The site on DNA polymerase III subunit chi poses a problem of mixed chemistry: a binder has to cover aromatic and proline rings while accommodating the backbone polar groups and acidic side chains around them. All structures and effects on binding described here come from a prediction model, not from experiment.

Target sequence: MTEFAFYKTSNFRVDETLYVLVQKALEKNLNSVVIFETKEALKDISIMLWSKKPESFLPHSIERDNLSNDSPIYLTTREENPNKSQIIFSPEGALVKKSKNWKRCIYIFDHDDNSSFDRLKEYYFLLENSKEKIELYEQKKGNWIKNNFMR

Starting minibinder, 86 residues: MWKKFTEAVRKSMKKAGVKFPPEIYEALWKFILAANNGDAEDLYEASIELKDELRKSDEEVIEAAKEVLKPYFDDADEIIEEILSL

Co-folded model of the target and the binder:
């Protein structure tokens, strides 16, 4: 049964939150897919994953080819799963259209990004009406707390 | 496979005292994946990409890249020199 999580950031940026969550999955030997609306956002995140922490970089693939099958992290602008991931991250509010193909769908958005928030709020109520399993995390004073910020 | 790669890169950077540009991380990763899957076309493409990035790089980065490949290939130095000749 697919689980949904929404992370509303404030002190950490969206990219920092993504890094931590993807790193945690990787440490548990879980593959990840990250979906983006644009190639530009994808490239920015790829650079961050390679170079932000040089001793803790996160190997990944950004292209749709045979090489992506063996990467633990796949960055994409289309809903694809070449590396057999159970987890998809959406750090830009792109909706995962076939959410039931995943065990976890994780949305991350900045508290100041009203466009992503409005889109995700509509989607949240669709999921809630369908009685999906949903977790909501909001960042307060550097800590993640469970809080229903959608209401 | 990624664990072996991250350890090889970490060891190489500590030994050489260099920091890879993101493009070098990516090109090395793609080369190792292509060598593992055994497809000649994938390997050639990855080799060309790695060549292009290494030719833009300082000697210290090129030497560090050789160190990254050593756990994977007995002839890592020759492989890098061959790639640079493409």
């Amino acid at each position: 049964m697919t689980e949904f999580a929404f992370y509303k950031t404030s002190n950490f940026r969206v990219d920092e939150t993504l890094y931590v969550l993807v790193q945690k999955a990787l440490e548990k030997n879980l593959n990840s897919v990250v979906i983006f609306e644009t190639k530009e956002a994808l490239k920015d995140i790829s650079i961050m994953l390679w170079s932000k922490k040089p001793e803790s970089f996160l190997p990944h693939s950004i292209e749709r080819d045979n090489l992506s099958n063996d990467s633990p992290i796949y960055l994409t602008t289309r809903e694809e799963n070449p590396n057999k991931s159970q987890i998809i991250f959406s750090p830009e509010g792109a909706l995962v259209k076939k959410s039931k193909n995943w065990k976890r769908c994780i949305y991350i958005f900045d508290h100041d990004d009203n466009s992503s928030f409005d889109r995700l709020k509509e989607y949240y109520f669709l999921l809630e009406n369908s009685k999906e399993k949903i977790e909501l995390y909001e960042q307060k004073k550097g800590n993640w707390i469970k809080n229903n910020f959608m209401r | 496979m990624w664990k072996k790669f991250t350890e090889a890169v970490r060891k190489s950077m500590k030994k050489a005292g260099v920091k890879f540009p993101p493009e070098i991380y990516e090109a090395l990763w793609k080369f190792i994946l292509a060598a593992n899957n055994g497809d000649a076309e994938d390997l050639y493409e990855a080799s060309i990409e790695l060549k292009d990035e290494l030719r833009k790089s300082d000697e210290e980065v090129i030497e560090a890249a050789k160190e990254v490949l050593k756990p994977y290939f007995d002839d890592a130095d020759e492989i890098i020199e061959e790639i640079l000749s493409l």

Binder helix 1 lays W2, F5, T6 and V9 across the target loop around F57 and P59. Helix 2 gathers P22, Y25, E26 and W29 around target W50, then reaches target L67 with K30 and L33. Each step alters the running best, and its swaps carry forward only if the prediction improves.

## Step 1: T6S

The T6S variant is predicted to associate far less readily than the starting design. Binder T6 rests against target F57 and P59, and serine keeps its hydroxyl but gives up its methyl. Lost nonpolar contact is a plausible cause in this setting, though the variant cannot be placed reliably enough to tell.

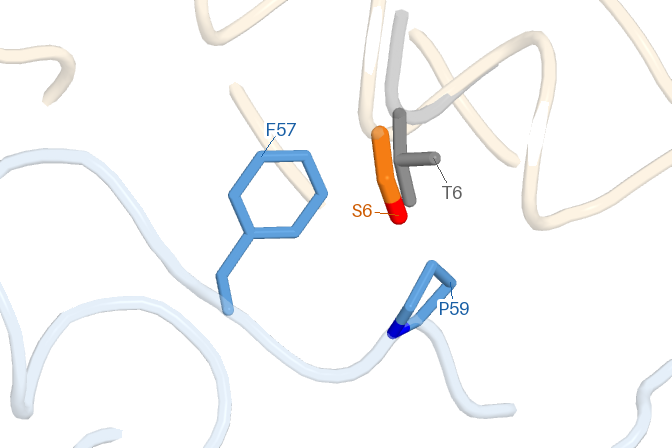
T6S beside target F57 and P59, with the old side chain gray, the new one orange and target residues blue. In every panel, a dashed line is a polar contact in that particular model; a bond that most other predictions lack is treated as absent in the text.

## Step 2: V9L and L33G

Introduced together, V9L and L33G are a large setback for predicted binding. Binder V9 touches target F57, while L33 meets target L67 and D70. No trustworthy complex emerges. Leucine may crowd the aromatic ring, and glycine removes a side chain and tends to loosen helices, so either could be responsible.

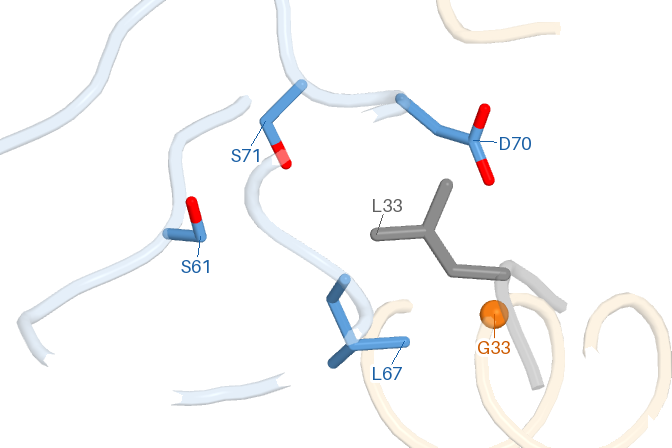
L33G with target S61, L67, D70 and S71.

## Step 3: M13F and Y25V

M13F with Y25V yields a binder expected to grip far less firmly than the running best. Binder M13 lies against target P54; Y25 hydrogen-bonds to that proline's backbone and contacts target W50 and F57. Valine is short and cannot donate that bond, but with the variant's placement uncertain, the rigid phenylalanine is also a suspect.

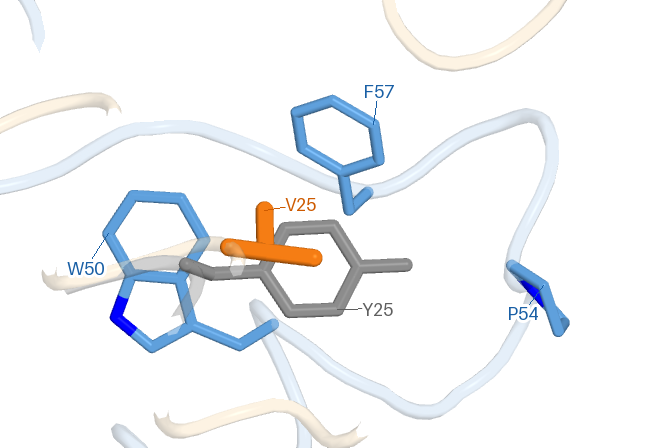
Y25V with target W50, P54 and F57.

## Step 4: F5W and P22L

With F5W and P22L, the binder is modelled as associating much less readily. Binder F5 covers target F57 and P59, and P22 sits against target I47 and W50. Both replacements are bulkier and might overfill the interface, although there is no dependable geometry to confirm a clash.

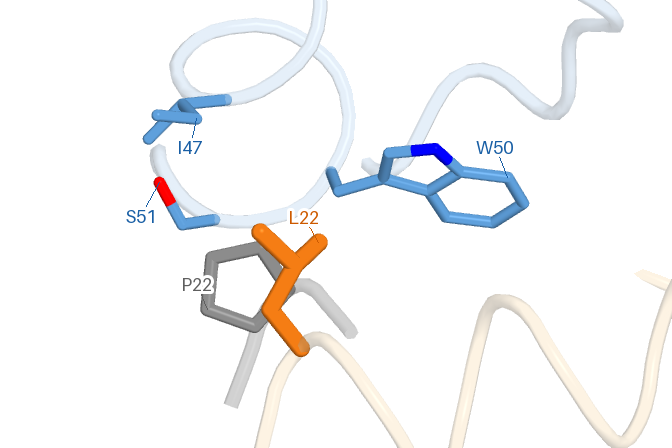
P22L near target I47, W50 and S51.

## Step 5: P22D and Y25E

In this binder, P22D and Y25E are a severe setback for computed binding. Two rings that meet target W50 become carboxylates, and the binder no longer finds a convincing position. The likely difficulty is the cost of stripping water from acidic groups against a largely nonpolar surface.

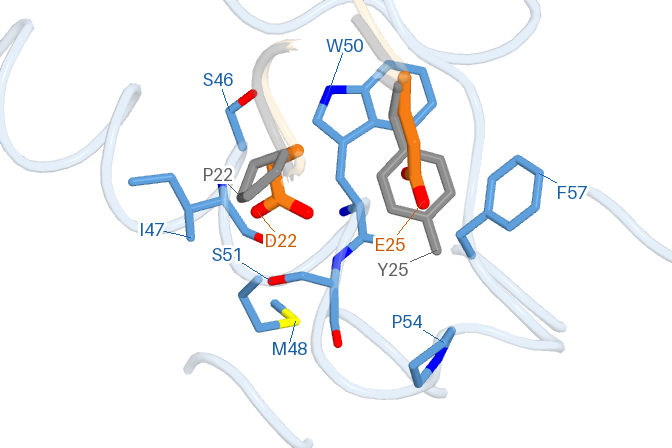
P22D and Y25E, laid onto the earlier design's pose, with target S46, I47, M48, W50, S51, P54 and F57.

## Step 6: A34S and N36S

A34S plus N36S gives a binder predicted to hold the target far less firmly. Binder A34 and N36 only graze target L67 and D70, respectively, so their contacts do not explain why the docking becomes unreliable. Two serines might destabilize helix 2.

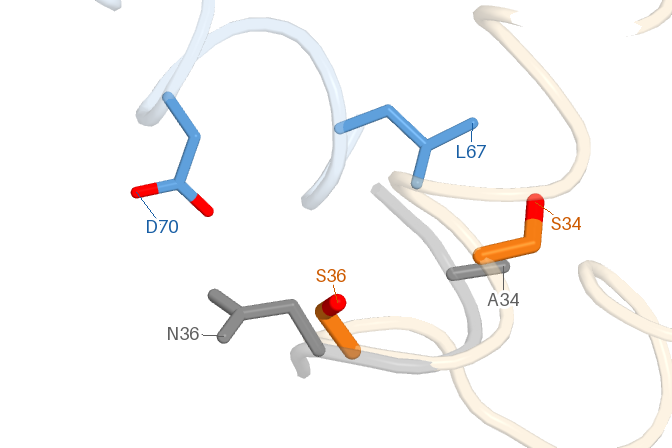
A34S and N36S beside target L67 and D70.

## Step 7: Y25K

The Y25K variant is predicted to associate more readily, and it becomes the running best. Like the tyrosine, binder K25 lies against target W50 and F57 and hydrogen-bonds to the backbone of target P54, but it also bonds to the backbone of W50.

Lysine seems to suit both aspects of this spot: its methylenes can follow the aromatic rings while its ammonium group serves several carbonyls. The gain comes despite the loss of a hydrogen bond from binder W29 to target S71.

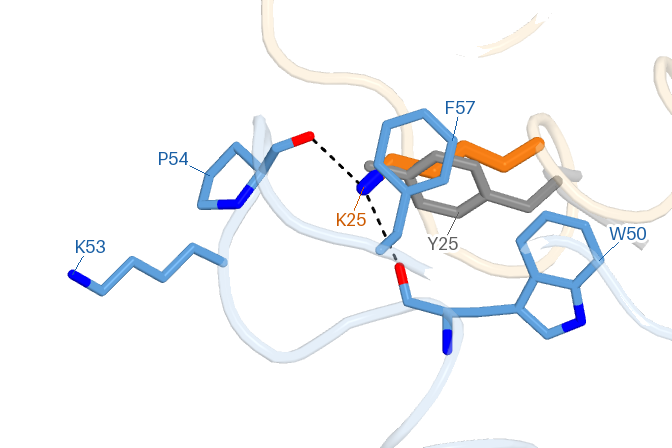
Y25K with target W50, K53, P54 and F57.

## Step 8: K30R

Added to the K25 design, K30R is a neutral change for predicted binding and is not kept. Arginine retains the lysine's contact with target L67 and adds a salt bridge to target D65. Such a pair may do little more than repay the cost of displacing water from its charges.

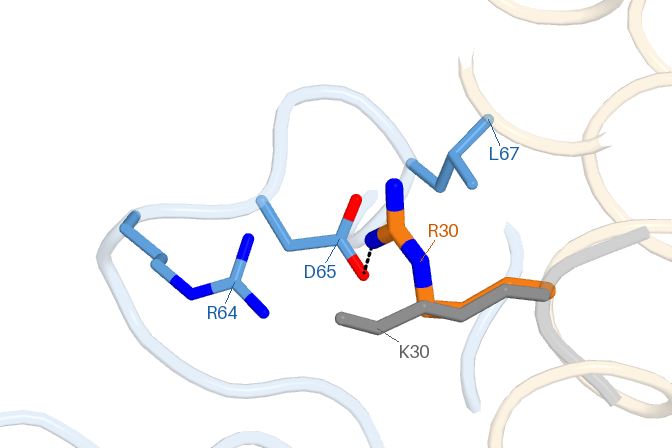
K30R with target R64, D65 and L67.

## Step 9: V9Y and L33I

V9Y and L33I yield a binder with a far weaker modelled grip. Tyrosine adds considerable bulk where binder V9 meets target F57, and isoleucine moves the branch toward the helix backbone where L33 meets target L67. The new contacts are unresolved. As in step 2, these positions change together, so their effects cannot be separated.

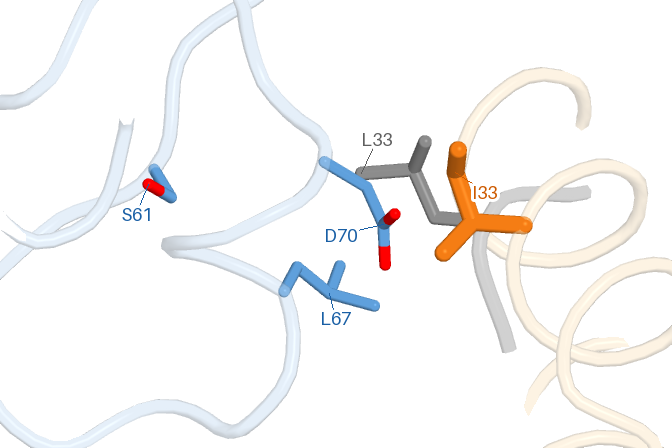
L33I near target S61, L67 and D70.

## Step 10: M13D

The M13D variant is expected to associate less readily than the running best. Binder M13 leans on target P54 and E55, whereas aspartate brings a negative charge close to E55, suggesting repulsion. Farther away, binder F5 loses contact with target W50, and binder W29 loses a hydrogen bond to the backbone of target H60.

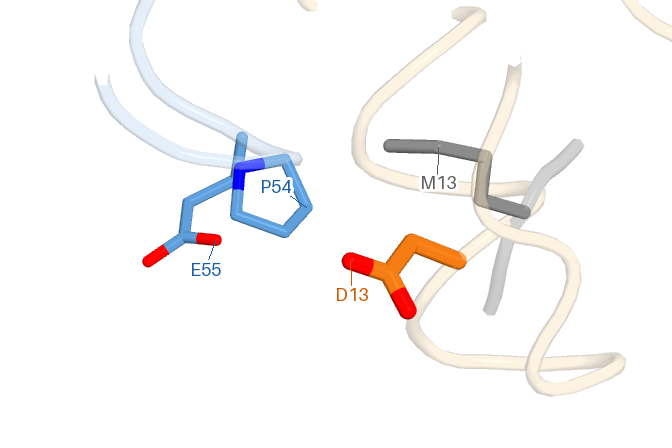
M13D beside target P54 and E55.

## Step 11: K19T and K30R

Together, K19T and K30R are an improvement for predicted binding, and both carry forward. In the binder's loop, T19 touches target P54 as the lysine did. R30 again bridges to target D65 while staying against L67, and binder R10 loses its hydrogen bond to the backbone of target E55.

Since K30R alone is neutral on the same background, the gain appears to need K19T, by itself or in concert with the arginine. The threonine's contacts do not reveal why.

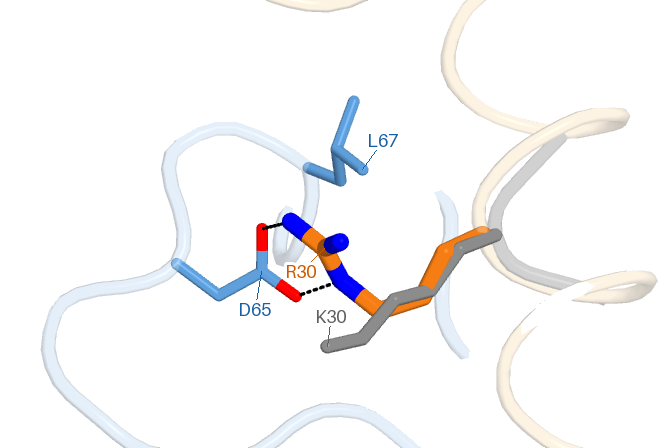
K30R with target D65 and L67.

## Step 12: E26W and W29I

E26W with W29I produces a binder computed to grip much less firmly. Binder W29 spans target W50, P59 and P72, while E26 flanks W50. Isoleucine probably cannot cover what the indole does, and a tryptophan one turn earlier may be poorly placed to compensate. The model offers no credible arrangement against which to check this.

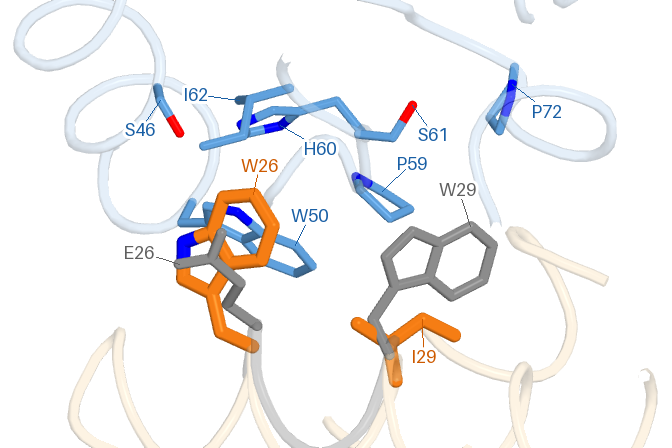
E26W and W29I with target S46, W50, P59, H60, S61, I62 and P72.

## Step 13: F5L and T6S

The variant carrying F5L and T6S is predicted to associate more readily and becomes the running best. Binder F5 reaches target W50, F57 and P59, and T6 the latter two; L5 and S6 keep only F57. Binder W2, M13 and A34 also ease away from target P72, P54 and L67, respectively, while binder K25 gains a hydrogen bond to the backbone of target S56.

The smaller pair may let the binder settle in a way that favors K25. T6S alone is very damaging in step 1, so its effect evidently depends on context, whether the neighboring leucine or the swaps adopted since.

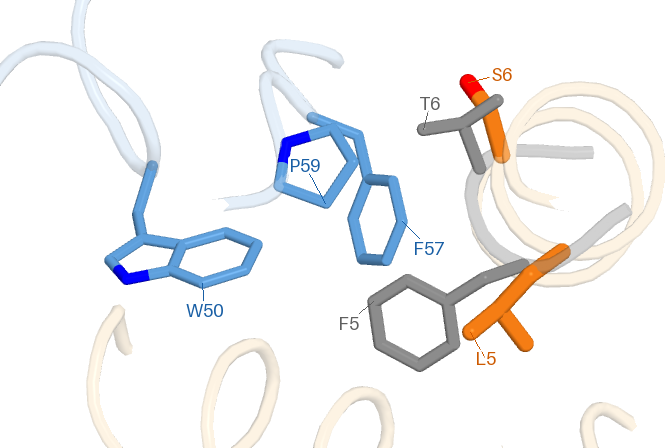
F5L and T6S with target W50, F57 and P59.

## Step 14: W29R and A34Q

Introduced here, W29R and A34Q are a major setback for modelled binding. Arginine puts a charge where the binder's indole covers target W50, P59 and P72, and glutamine enlarges a residue that just brushes target L67. The complex becomes ill defined. Losing W29 is a feature shared with step 12, though neither step isolates it.

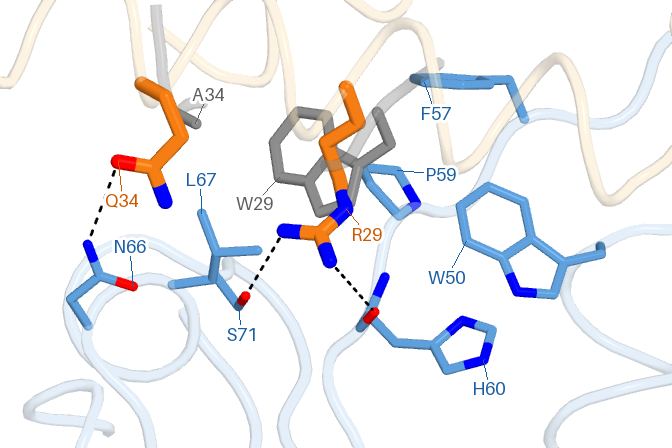
W29R and A34Q with target W50, F57, P59, H60, N66, L67 and S71.

## Step 15: M13Q

M13Q yields a binder predicted to grip about as firmly as the running best, so methionine stays. Binder M13 now only skims target P54 and E55, and glutamine makes a hydrogen bond to the P54 backbone. Set beside M13D, this suggests that a long, neutral polar group is easier to accommodate than a short acidic one.

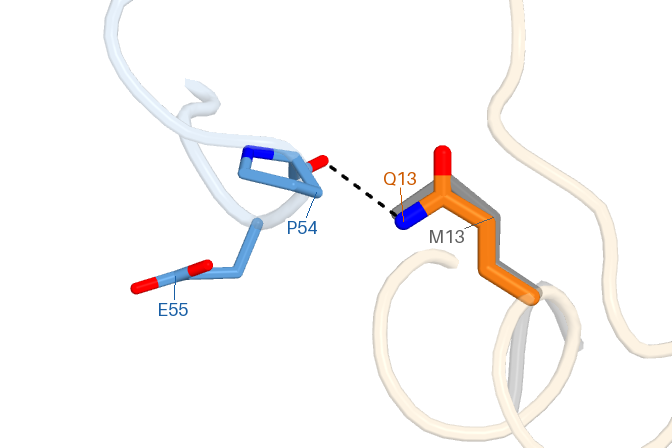
M13Q beside target P54 and E55.

## Step 16: R10A and A34T

With R10A and A34T, the binder is expected to associate far less readily. Binder R10 has only a glancing contact with target E55, and alanine has no consistent partner, while T34 comes to rest on target L67. These modest changes do not explain so large a loss. Weaker long-range attraction or threonine's poorer fit to a helix could contribute.

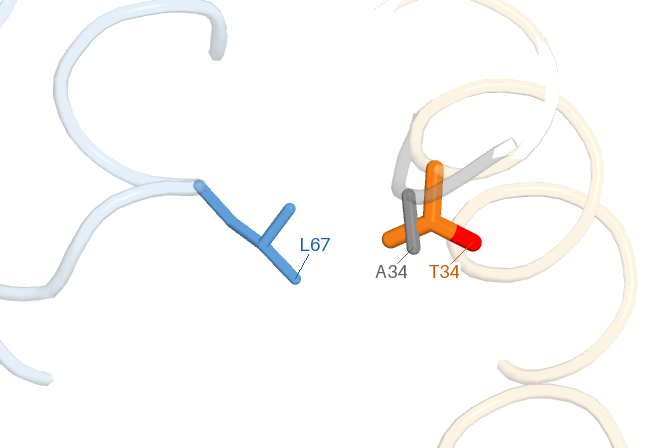
A34T beside target L67.

## Step 17: W2A and R10E

In combination, W2A and R10E are a large setback for predicted binding. Alanine removes the binder ring that covers target L26 and P59, and glutamate reverses a charge near target E55. Either lost packing or repulsion could explain why the variant has no well-defined position on the target.

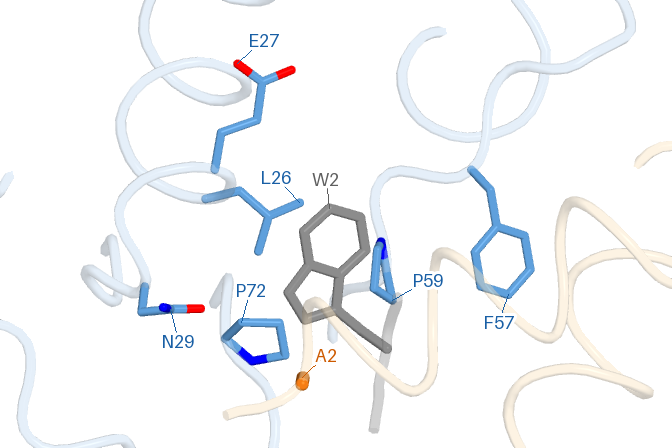
W2A, laid onto the earlier design's pose, with target L26, E27, N29, F57, P59 and P72.

## What this target wants

The best design overall comes from step 13. It carries F5L, T6S, K19T, Y25K and K30R, and is predicted to bind far better than the start, with a confidently modelled interface.

Final sequence: MWKKLSEAVRKSMKKAGVTFPPEIKEALWRFILAANNGDAEDLYEASIELKDELRKSDEEVIEAAKEVLKPYFDDADEIIEEILSL

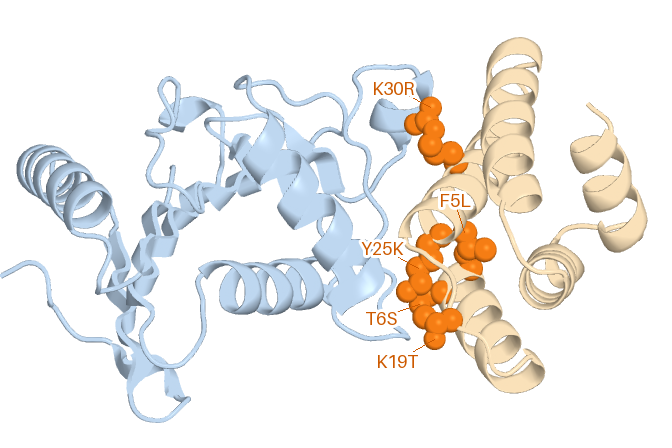
The whole final complex, with the target pale blue, the binder pale orange and side chains that differ from the start as orange spheres.

The predictions favor nonpolar cover over target W50, F57 and P59, combined with a donor that reaches the adjoining backbone. Binder K25 is the clearest lesson, lying along the rings while bonding to the backbone of target W50, P54 and S56. Around it, the favored binder keeps broad aromatics at W2 and W29, compact side chains at L5, S6 and V9 against target F57, and P22 and E26 beside target W50. Serine at position 6 is supported only alongside the other retained swaps.

At the margins, binder T19 meets target P54, R30 and L33 cover target L67, and D42 hydrogen-bonds to target N66. An extra polar link, such as that from R30 to target D65, does not by itself ensure a predicted gain.

The predictions argue against aspartate at binder position 13. More tentatively, because the evidence comes from paired swaps, they disfavor acids at binder positions 22 and 25, extra bulk at 9 or 22, and replacing W2, R10, W29, L33 or A34.